The starting design is a 93-residue minibinder with two helices and a set of strands, and modeling finds no convincing place for it on its target, the chloroplastic pyridoxal reductase PLR1 of Arabidopsis thaliana. All structures and binding changes here are computed, and none has been checked by experiment.

Target sequence: CSNNTSNITTFKPLKLPLFWPWQKVKMGPLSVSPMGFGTWAWGNQLLWGYQTSMDDQLQQAFELALENGINLFDTADSYGTGRLNGQSERLLGKFIKESQGLKGKQNEVVVATKFAAYPWRLTSGQFVNACRASLDRLQIDQLGIGQLHWSTASYAPLQELVLWDGLVQMYEKGLVRAVGVSNYGPQQLVKIHDYLKTRGVPLCSAQVQFSLLSMGKEQLEIKSICDELGIRLISYSPLGLGMLTGKYSSSKLPTGPRSLLFRQILPGLEPLLLALSEIAKKRGKTMPQVAINWCICKGTVPIPGIKSVRHVEDNLGALGWKLTNDEQLQLEYAAKESPKSMIQNIFQTR

Starting design: MKIRVEIRVESDDPEVLRYIALLIKWLVEEISKKYGVKVEVEIEERDGELRIRVEIEGDNPEALEKALELLEFRIEYLALELGAEVEIRIERE

Computed backbone of the complex, before any changes:
Amino acid sequence: CSNNTSNITTFKPLKLPLFWPWQKVKMGPLSVSPMGFGTWAWGNQLLWGYQTSMDDQLQQAFELALENGINLFDTADSYGTGRLNGQSERLLGKFIKESQGLKGKQNEVVVATKFAAYPWRLTSGQFVNACRASLDRLQIDQLGIGQLHWSTASYAPLQELVLWDGLVQMYEKGLVRAVGVSNYGPQQLVKIHDYLKTRGVPLCSAQVQFSLLSMGKEQLEIKSICDELGIRLISYSPLGLGMLTGKYSSSKLPTGPRSLLFRQILPGLEPLLLALSEIAKKRGKTMPQVAINWCICKGTVPIPGIKSVRHVEDNLGALGWKLTNDEQLQLEYAAKESPKSMIQNIFQTR
Amino acid sequence: MKIRVEIRVESDDPEVLRYIALLIKWLVEEISKKYGVKVEVEIEERDGELRIRVEIEGDNPEALEKALELLEFRIEYLALELGAEVEIRIERE
């Protein structure tokens, strides 16, 4: 007996992958939005011009991010210049606590912080105490991700083992849901992964500078190792401190300390900036949205900064669409033609 | 041949200054190894200010200039990351 209704078949159409905020990605035991936000500017007077009069706007920007499905916020115990040390964590904690949209659901926000490898953190207990101090500033009982901010392997290898033991203890004591690292190069990343694995602690994230200005051989090798080991790469400085926004040129530099770096790198970026501009126009997007979307296309979770409501509105436009493979290759080719790229963080290891 | 570099770093946080001093000592060692130049460092901290005197010496002028360029760029980027102000003065002999 045959089904002669034209042999009706059920089709499952192939959906193009899109980066909607509700389409969370795995980061160890966590589910995070495909983009997060960084809080480096919160309390940074020197580079970003922070003043306390900005706090209301920062709070509004935080709420806007939440309302649009962002659940990952990255901070650090070193964020805040001078006497404002720790201010970034204090502000994030305040905003989480005061958020009406999170009432009763504060644990749905994934807070990622970083613990500086300061030379006075010489025992695992001291490193655990740094985590407790961060929890106090944040006014929360548990972090989503606790991250070692950089490796000490190049100058204090014995300290590093102590810090690794501190990460193990943070995890075992339930102070963090997940453990990560920042500024680890390929060799050191494998070493800490293996060290933590033998102690029953999964390494869930690695955070490095990764962008169209920072995608050289070593950064791509880090990405490859992360993919192989099941580690989610978090991309910091996805806009190259603003070089990829189209706002500046060799004749229109930012004021303040970024001007020297921009002067060295912006000349010669014209092919990349043109490719960004052309794709942005074609897709009805902004250049920052294209640059951030590229990071997501590479399988990373970018964390552009929160500086204003307008910046968050713009950055959210990086979600909900995807660059074609040809567009990605066009951007990558243009980036490789640039005579200079961003120098990696001084702490990034081999 | 010698290049003398005087670096002034300012921060309201004395722990940032101590940290920058450690990193500069590490950085000059890496530069010395990379370019095969002799590097000497003296560091003094006073009143929210770090004064660092670096002498770079070698027989190859091109290596000296590359060492200087890398030192200058890395210090400025480090100061940017840590929120410290930096001034660099260079004297060639």
């Amino acid at each position: 007996c045959s089904n002669n209704t034209s042999n009706i078949t059920t089709f499952k159409p192939l959906k193009l992958p899109l980066f909607w905020p509700w389409q969370k990605v795995k980061m160890g035991p966590l589910s995070v939005s495909p983009m997060g936000f960084g809080t480096w500017a919160w309390g940074n007077q020197l580079l970003w011009g922070y003043q306390t009069s900005m706090d209301d706007q920062l709070q509004q920007a935080f709420e806007l991010a939440l309302e649009n499905g962002i659940n990952l916020f990255d901070t650090a115990d070193s964020y805040g210049t001078g006497r404002l040390n720790g201010q970034s964590e204090r502000l994030l904690g305040k905003f989480i606590k005061e958020s009406q949209g999170l009432k009763g659901k504060q644990n749905e926000v994934v807070v990622a912080t970083k613990f500086a490898a300061y030379p006075w953190r010489l025992t695992s207990g001291q490193f655990v105490n740094a985590c407790r101090a961060s929890l106090d500033r944040l006014q929360i009982d548990q972090l989503g991700i606790g991250q070692l901010h950089w490796s000490t392997a190049s100058y204090a290898p014995l300290q590093e083992l102590v810090l690794w033991d501190g990460l193990v203890q943070m995890y075992e004591k339930g102070l963090v849901r997940a453990v990560g690292v920042s500024n680890y190069g390929p060799q050191q990343l494998v070493k800490i992964h293996d060290y933590l694995k033998t102690r029953g602690v999964p390494l869930c994230s690695a955070q490095v500078q990764f962008s169209l200005l920072s995608m050289g051989k070593e950064q791509l090798e880090i990405k490859s190792i992360c993919d192989e080991l099941g580690i989610r790469l978090i991309s910091y400085s996805p806009l190259g401190l603003g070089m990829l926004t189209g706002k500046y040129s060799s004749s229109k530099l930012p004021t303040g300390p970024r001007s020297l770096l921009f002067r060295q790198i912006l000349p010669g970026l014209e092919p990349l900036l043109l490719a960004l501009s052309e794709i942005a126009k074609k897709r009805g997007k902004t250049m920052p949205q294209v640059a951030i979307n590229w990071c997501i296309c590479k399988g990373t979770v970018p964390i552009p900064g929160i500086k204003s409501v307008r910046h968050v509105e713009d950055n959210l436009g990086a979600l909900g669409w995807k660059l074609t493979n040809d567009e990605q290759l066009q951007l990558e080719y243009a980036a490789k033609e640039s005579p200079k790229s961003m120098i990696q963080n001084i702490f990034q290891t081999r | 041949m010698k290049i003398r570099v005087e670096i002034r770093v300012e921060s309201d946080d004395p722990e940032v200054l101590r940290y920058i001093a450690l990193l500069i000592k590490w950085l000059v060692e890496e530069i010395s190894k990379k370019y095969g130049v002799k590097v000497e460092v003296e560091i003094e901290e006073r009143d929210g200010e770090l004064r660092i005197r670096v002498e770079i010496e070698g027989d190859n002028p091109e290596a000296l200039e590359k060492a200087l360029e890398l030192l200058e760029f890395r210090i400025e980027y480090l100061a940017l990351e840590l929120g410290a102000e930096v001034e660099i003065r260079i004297e060639r002999e």

Each variant mutates the working design, the best binder so far, and is compared with it.

## Variant 1

The mutations are L to E at position 22 in helix 1, and R to V at 74 and L to K at 78 in helix 2. Without a reliable pose, the old residues have no assignable partners. Flag on this trio: possible no-op for predicted affinity. The binder still has no settled placement, and the start remains the working design.

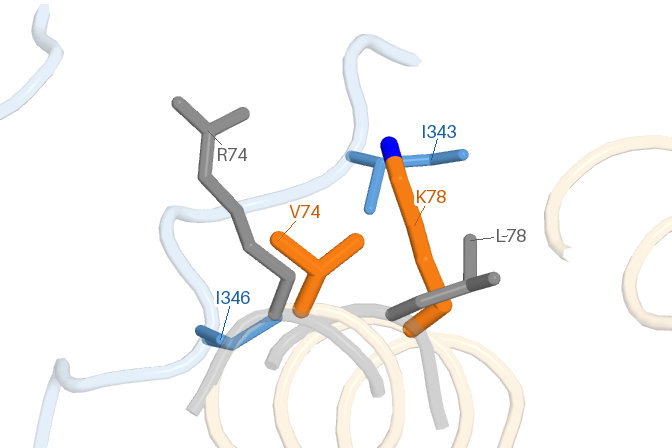
R to V at 74 and L to K at 78 near target I343 and I346, with the old binder overlaid on the new pose, old side chains gray, new ones orange and target residues blue. Here and below, any dashes link polar atoms that lie close in one sampled model; the discussion ignores those that don't recur across predictions.

## Variant 2

Y to V at position 19 in helix 1 comes with E to D at 69 and Y to I at 77 in helix 2, again with no known contacts. Modeling suggests that the binder's affinity stays just as poor. No trustworthy interface emerges to interpret, and the mutations are dropped.

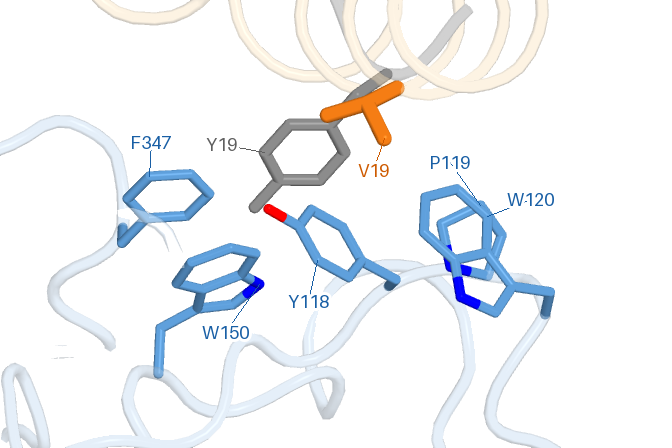
Y to V at 19, with target Y118, P119, W120 and W150.

## Variant 3

Helix 2, so far without defined partners, takes L to E at position 70, E to L at 76 and L to F at 80. With these mutations, binding is predicted to be far better.

A clear pose appears, with E70 against target I343, L76 on target L260 and L261, and F80 among target W40, L46 and L47. Removing a charge that would face two leucines plausibly helps, though this variant cannot separate the three effects. It becomes the working design.

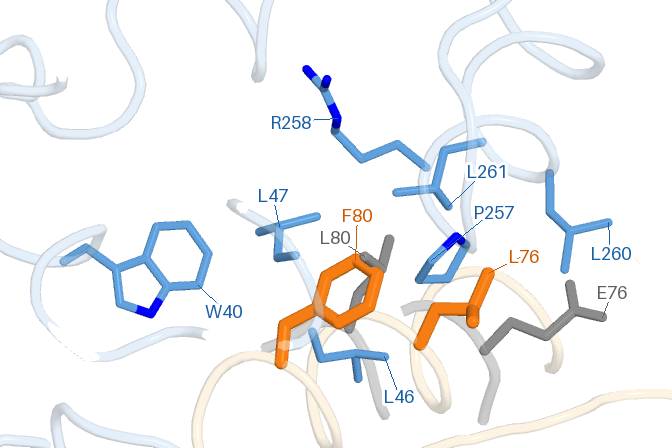
L to F at 80 and E to L at 76, with target W40, L46, L47, L260 and L261.

## Variant 4

The mutations are E to Q at position 15 in helix 1, Y to I at 19 and F to Y at 80. E15 touches target W120, and F80 lies by target W40. Y19 rests on target Y118 and P119 and hydrogen-bonds to target W150 and Y155. Compared with the working design, this set produces far looser predicted binding.

The pose becomes uncertain again, and the set is discarded. Losing the ring and hydroxyl of Y19 could be responsible, as could adding a hydroxyl at 80.

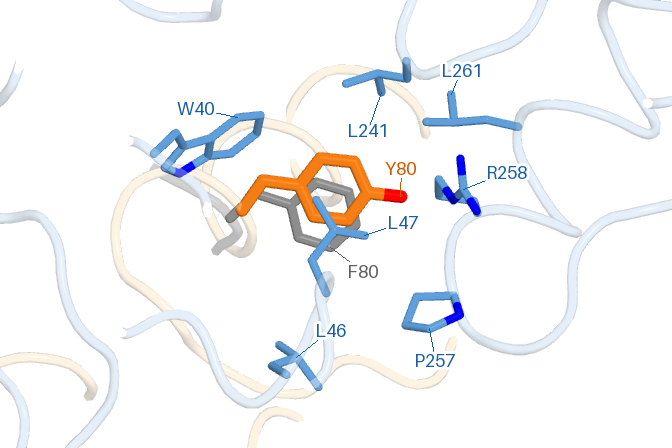
F to Y at 80, with target W40, L46 and L47.

## Variant 5

F to L at position 80 removes the ring touching target W40, L46 and L47. The L80 form is predicted to grip the target about as tightly. Leucine still reaches target W40 and L47. Since it is also the starting residue, the gain in variant 3 appears to come from position 70, position 76 or both. The working design keeps F80.

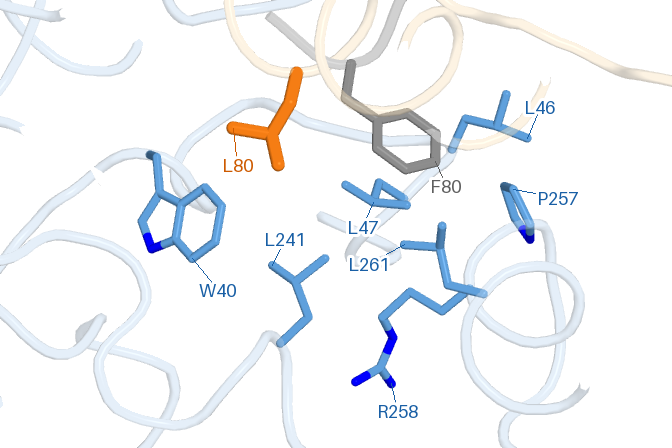
F to L at 80, with target W40, L46 and L47.

## Variant 6

Helix 2 takes E to L at position 72, L to M at 76 and F to R at 80. E72 hydrogen-bonds to target Q264, L76 lies on target L260 and L261, and F80 meets target W40, L46 and L47. Flag on this set: possible large gain in predicted affinity.

L72 now covers target L260 and L261, M76 spans target L47, P257, R258 and L261, and R80 lies against target W40 and Y236. Broader nonpolar coverage is a likely reason, with no single mutation isolated. All three carry forward.

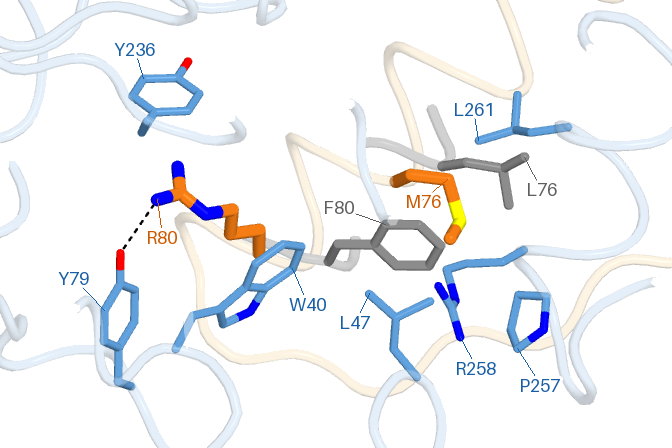
F to R at 80 and L to M at 76, with target W40, L47, Y236 and P257.

## Variant 7

E to A at position 70 shortens a side chain resting on target I343, and R to L at 80 replaces one against target W40 and Y236. Modeling suggests that the binder roughly retains its affinity. A70 only grazes target I343, while L80 meets target W40, L47 and W48. Neither charge seems essential, although opposing effects could cancel. The working design stands.

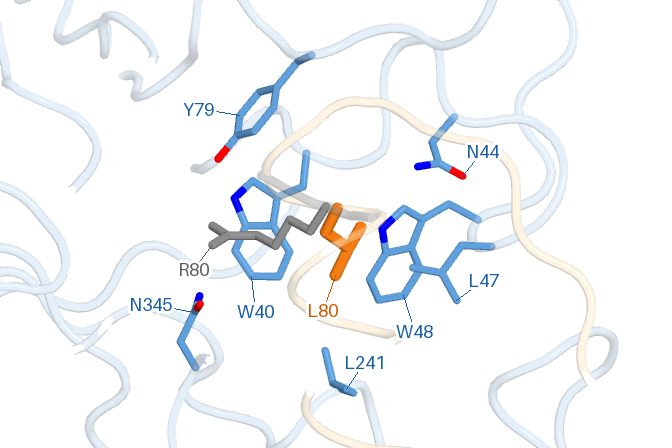
R to L at 80, with target W40, L47 and W48.

## Variant 8

L to M at position 78, where leucine touches target I346, accompanies R to L at 80, beside target W40 and Y236. If both are made, binding is expected to be poorer.

M78 still touches target I346, and L80 sits much as in variant 7. That points tentatively to position 78, where flexible methionine may fit less well than branched leucine. Neither is kept.

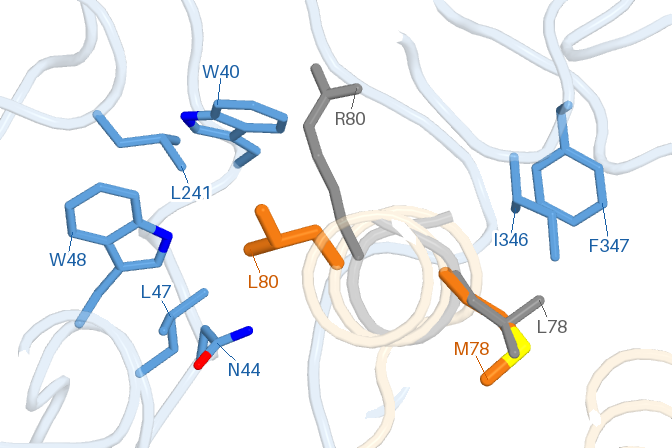
R to L at 80 and L to M at 78, with target W40, L47, I346 and F347.

## Variant 9

R to L at position 80 now pairs with I to F at 88 in strand 4. R80 contacts target W40 and Y236, and I88 contacts target L260. Against the working design, the pair produces looser modeled binding.

L80 touches target W40 and L47, and F88 reaches target P257 as well as L260. The contacts do not explain the loss, though the ring may be too bulky here. The pair is dropped.

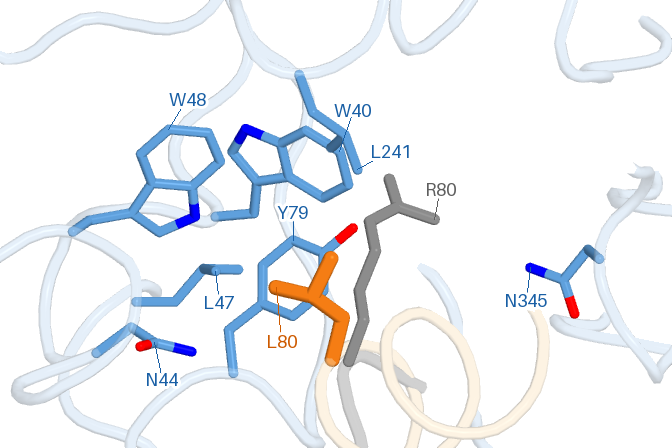
R to L at 80, with target W40, L47 and Y79.

## Variant 10

L to F at position 78, facing target I346, joins R to L at 80, facing target W40 and Y236. This form is predicted to grip the target far less tightly.

F78 keeps target I346, but the binder shifts. L80 lies on target L46 and L47, D12 leaves target G82, and E69 leaves target Q264 and K340. Together with variant 8, this suggests that position 78 suits leucine's particular shape. The working design is unchanged.

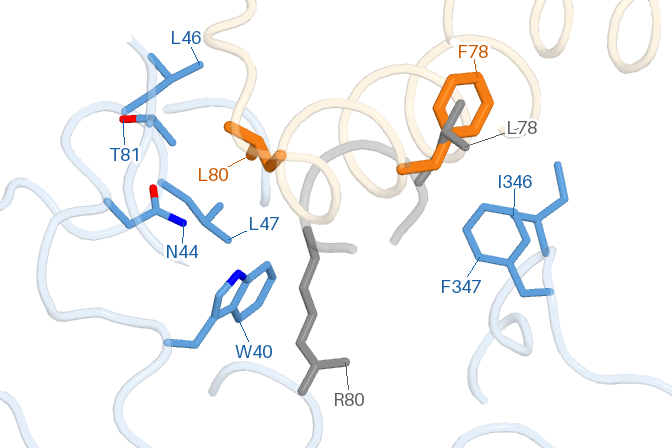
R to L at 80 and L to F at 78, with target L46, L47, I346 and F347.

## Variant 11

The mutations are E to R at position 15 and R to K at 74. E15 lies on target W120, while R74 touches target I346 and hydrogen-bonds to the backbone of target Q344 and N345. Flag on this pair: possible gain in predicted affinity.

R15 stays on target W120, and K74 keeps target I346 without the backbone bonds. Elsewhere, Y19 settles against target Y155 and R80 hydrogen-bonds to target S237. A cation may suit the tryptophan ring better than a carboxylate does, but neither mutation is tested alone. Both carry forward.

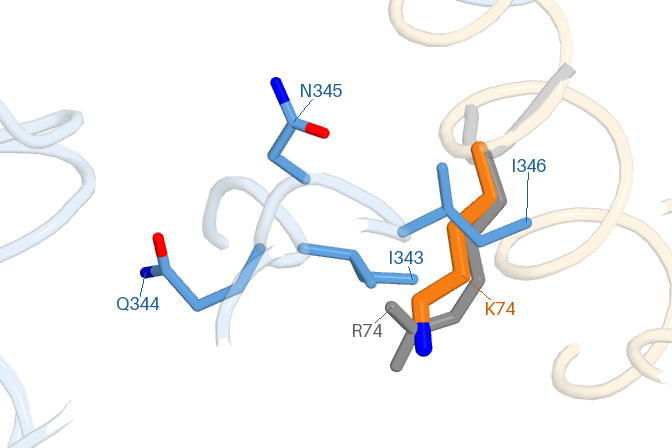
R to K at 74, with target Q344, N345 and I346.

## Variant 12

R to I at position 80 comes with A to S at loop position 84. R80 touches target W40 and bonds to target S237, while A84 just brushes target T81. Modeling suggests that affinity holds about level.

I80 rests on target L47, and S84 only skims target N44 and T81. Nonpolar contact may offset the lost hydrogen bond. Neither mutation is adopted.

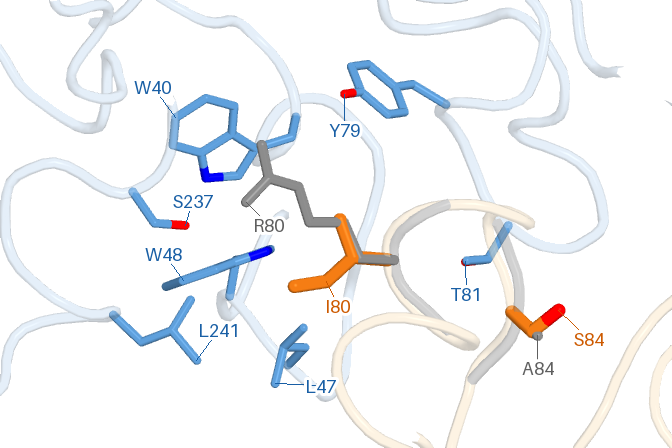
R to I at 80 and A to S at 84, with target W40, L47, T81 and S237.

## Variant 13

F to V at position 73 changes a helix 2 residue set against target L261, M342 and I343. With this mutation, binding is predicted to be slightly better.

Valine keeps the same partners. E69 trades target Q264 for I343, and M76 loses target L261. The smaller side chain may let the helix seat more comfortably, though the contacts give no clear cause. V73 enters the working design.

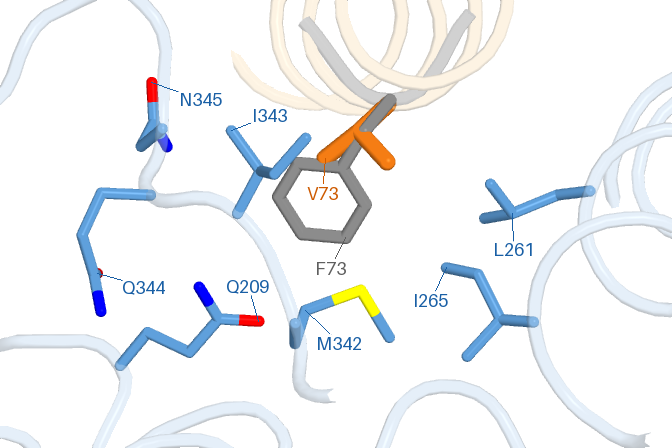
F to V at 73, with target L261, M342 and I343.

## Variant 14

R to I at position 80 is made alone, replacing a residue that touches target W40 and Y236 and bonds to target S237. Compared with the working design, it produces roughly equivalent predicted binding.

I80 contacts target L47, V86 gains target P257, and L72 loses target L260 and L261. Position 80 seems to offer alternative contacts of similar worth. R80 stays.

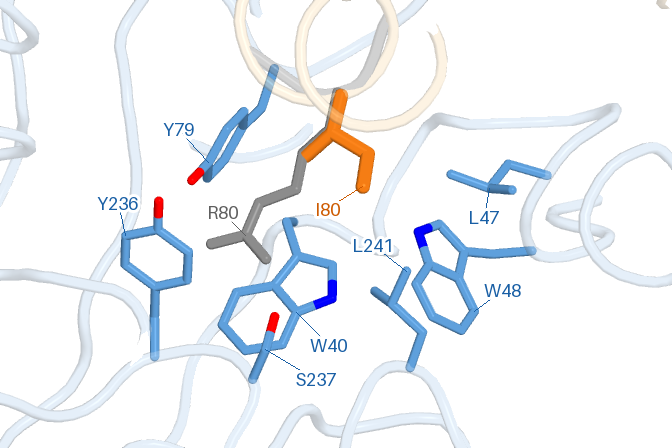
R to I at 80, with target W40, L47, Y236 and S237.

## Variant 15

The mutations are E to L at position 70 and Y to T at 77. E70 touches target I343, while Y77 lies against target Y236, L241 and N345 and hydrogen-bonds to target Q209 and S237. This form is predicted to grip the target less tightly.

L70 keeps target I343, but T77 reaches only target N345. Threonine is probably too short to replace tyrosine's packing and bonds, although L70 may share the blame. Both are dropped.

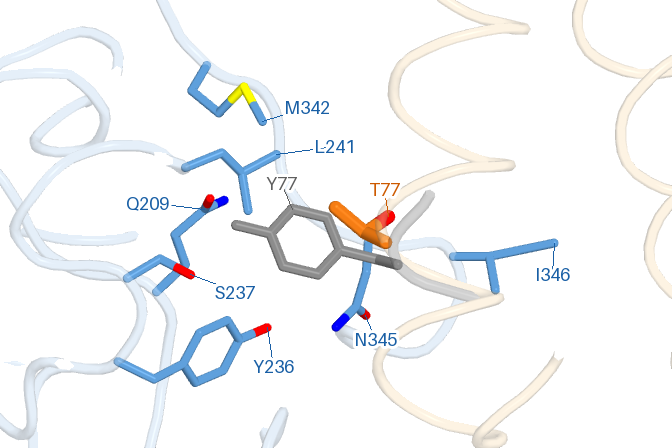
Y to T at 77, with target Q209, Y236, S237 and N345.

## Variant 16

L to M at position 22 alters a helix 1 residue with no consistent target partner. Flag on this mutation: possible no-op for predicted affinity. M22 reaches target Y155 and a few contacts form elsewhere, but E85 loses its bonds to the backbone of target Q45 and L46. Gains and losses may cancel, and L22 stays.

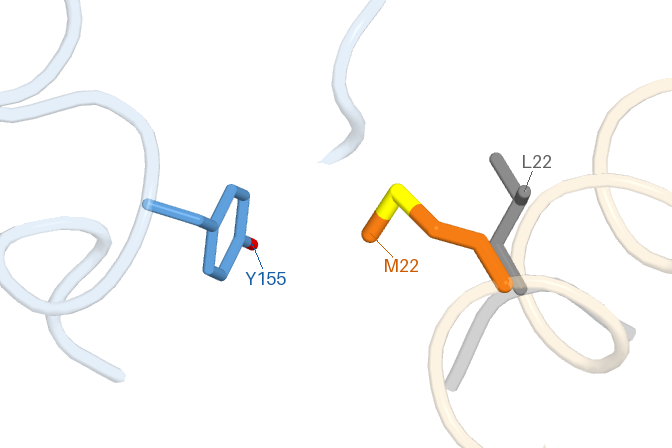
L to M at 22, with target Y155.

## Variant 17

The mutations are L to M at position 27 in helix 1, K to R at 74 and M to F at 76. L27 and K74 touch target I346, and M76 touches target L47, P257 and R258. Modeling suggests that the binder retains about the same affinity.

The replacements keep those partners and F76 adds target L261, while Y19 loses target W150. Broadly conserved chemistry may explain the level result. The set is not adopted.

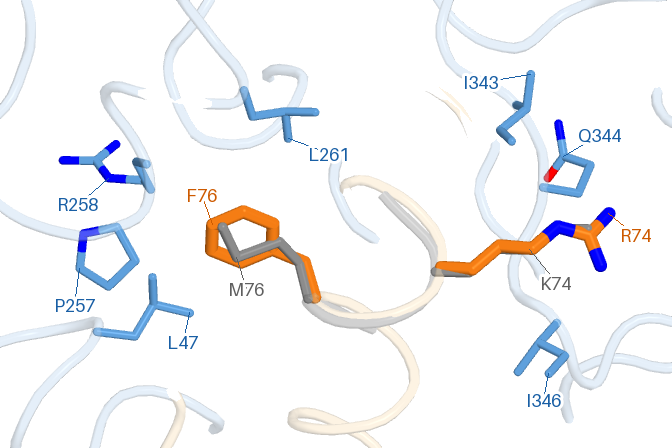
M to F at 76 and K to R at 74, with target L47, P257, L261 and I346.

## What the target wants

The best design is variant 13, predicted to bind far better than the start and with a confidently modeled interface. It carries the new residues R15, E70, L72, V73, K74, M76 and R80.

Final design: MKIRVEIRVESDDPRVLRYIALLIKWLVEEISKKYGVKVEVEIEERDGELRIRVEIEGDNPEALEKALEELLVKIMYLARELGAEVEIRIERE

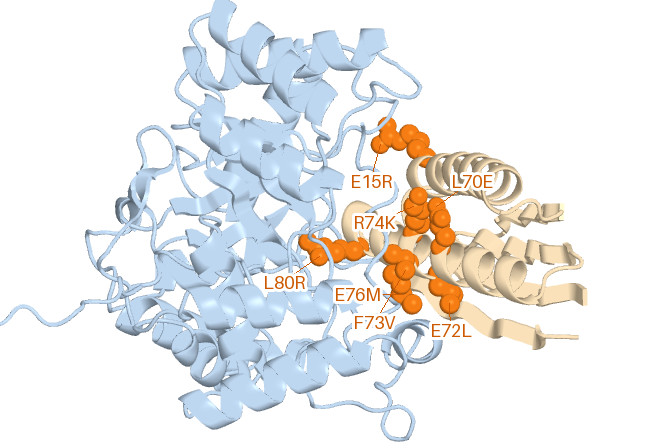
The whole final complex, with the target pale blue, the binder pale orange and side chains that differ from the start as orange spheres.

The predictions favor an interface built on binder helix 2, with nonpolar side chains at 72 and 76 over target P257 to L261 and, by a small margin, valine at 73. They favor keeping Y77 and helix 1's Y19, which combine ring packing with hydrogen bonds, though neither is mutated alone. R15 beside target W120 is favored together with K74. Binder E81, bonded to target H149, N183 and N345, and E85, bonded to the backbone of target Q45 and L46, supply polar contacts whose worth is untested.

Position 80 appears tolerant, accepting arginine, leucine, isoleucine or phenylalanine in the backgrounds tried. On the evidence of combined mutations, the predictions disfavor glutamate at 72 or 76, short replacements for either tyrosine, methionine or phenylalanine in place of L78, and phenylalanine in place of I88.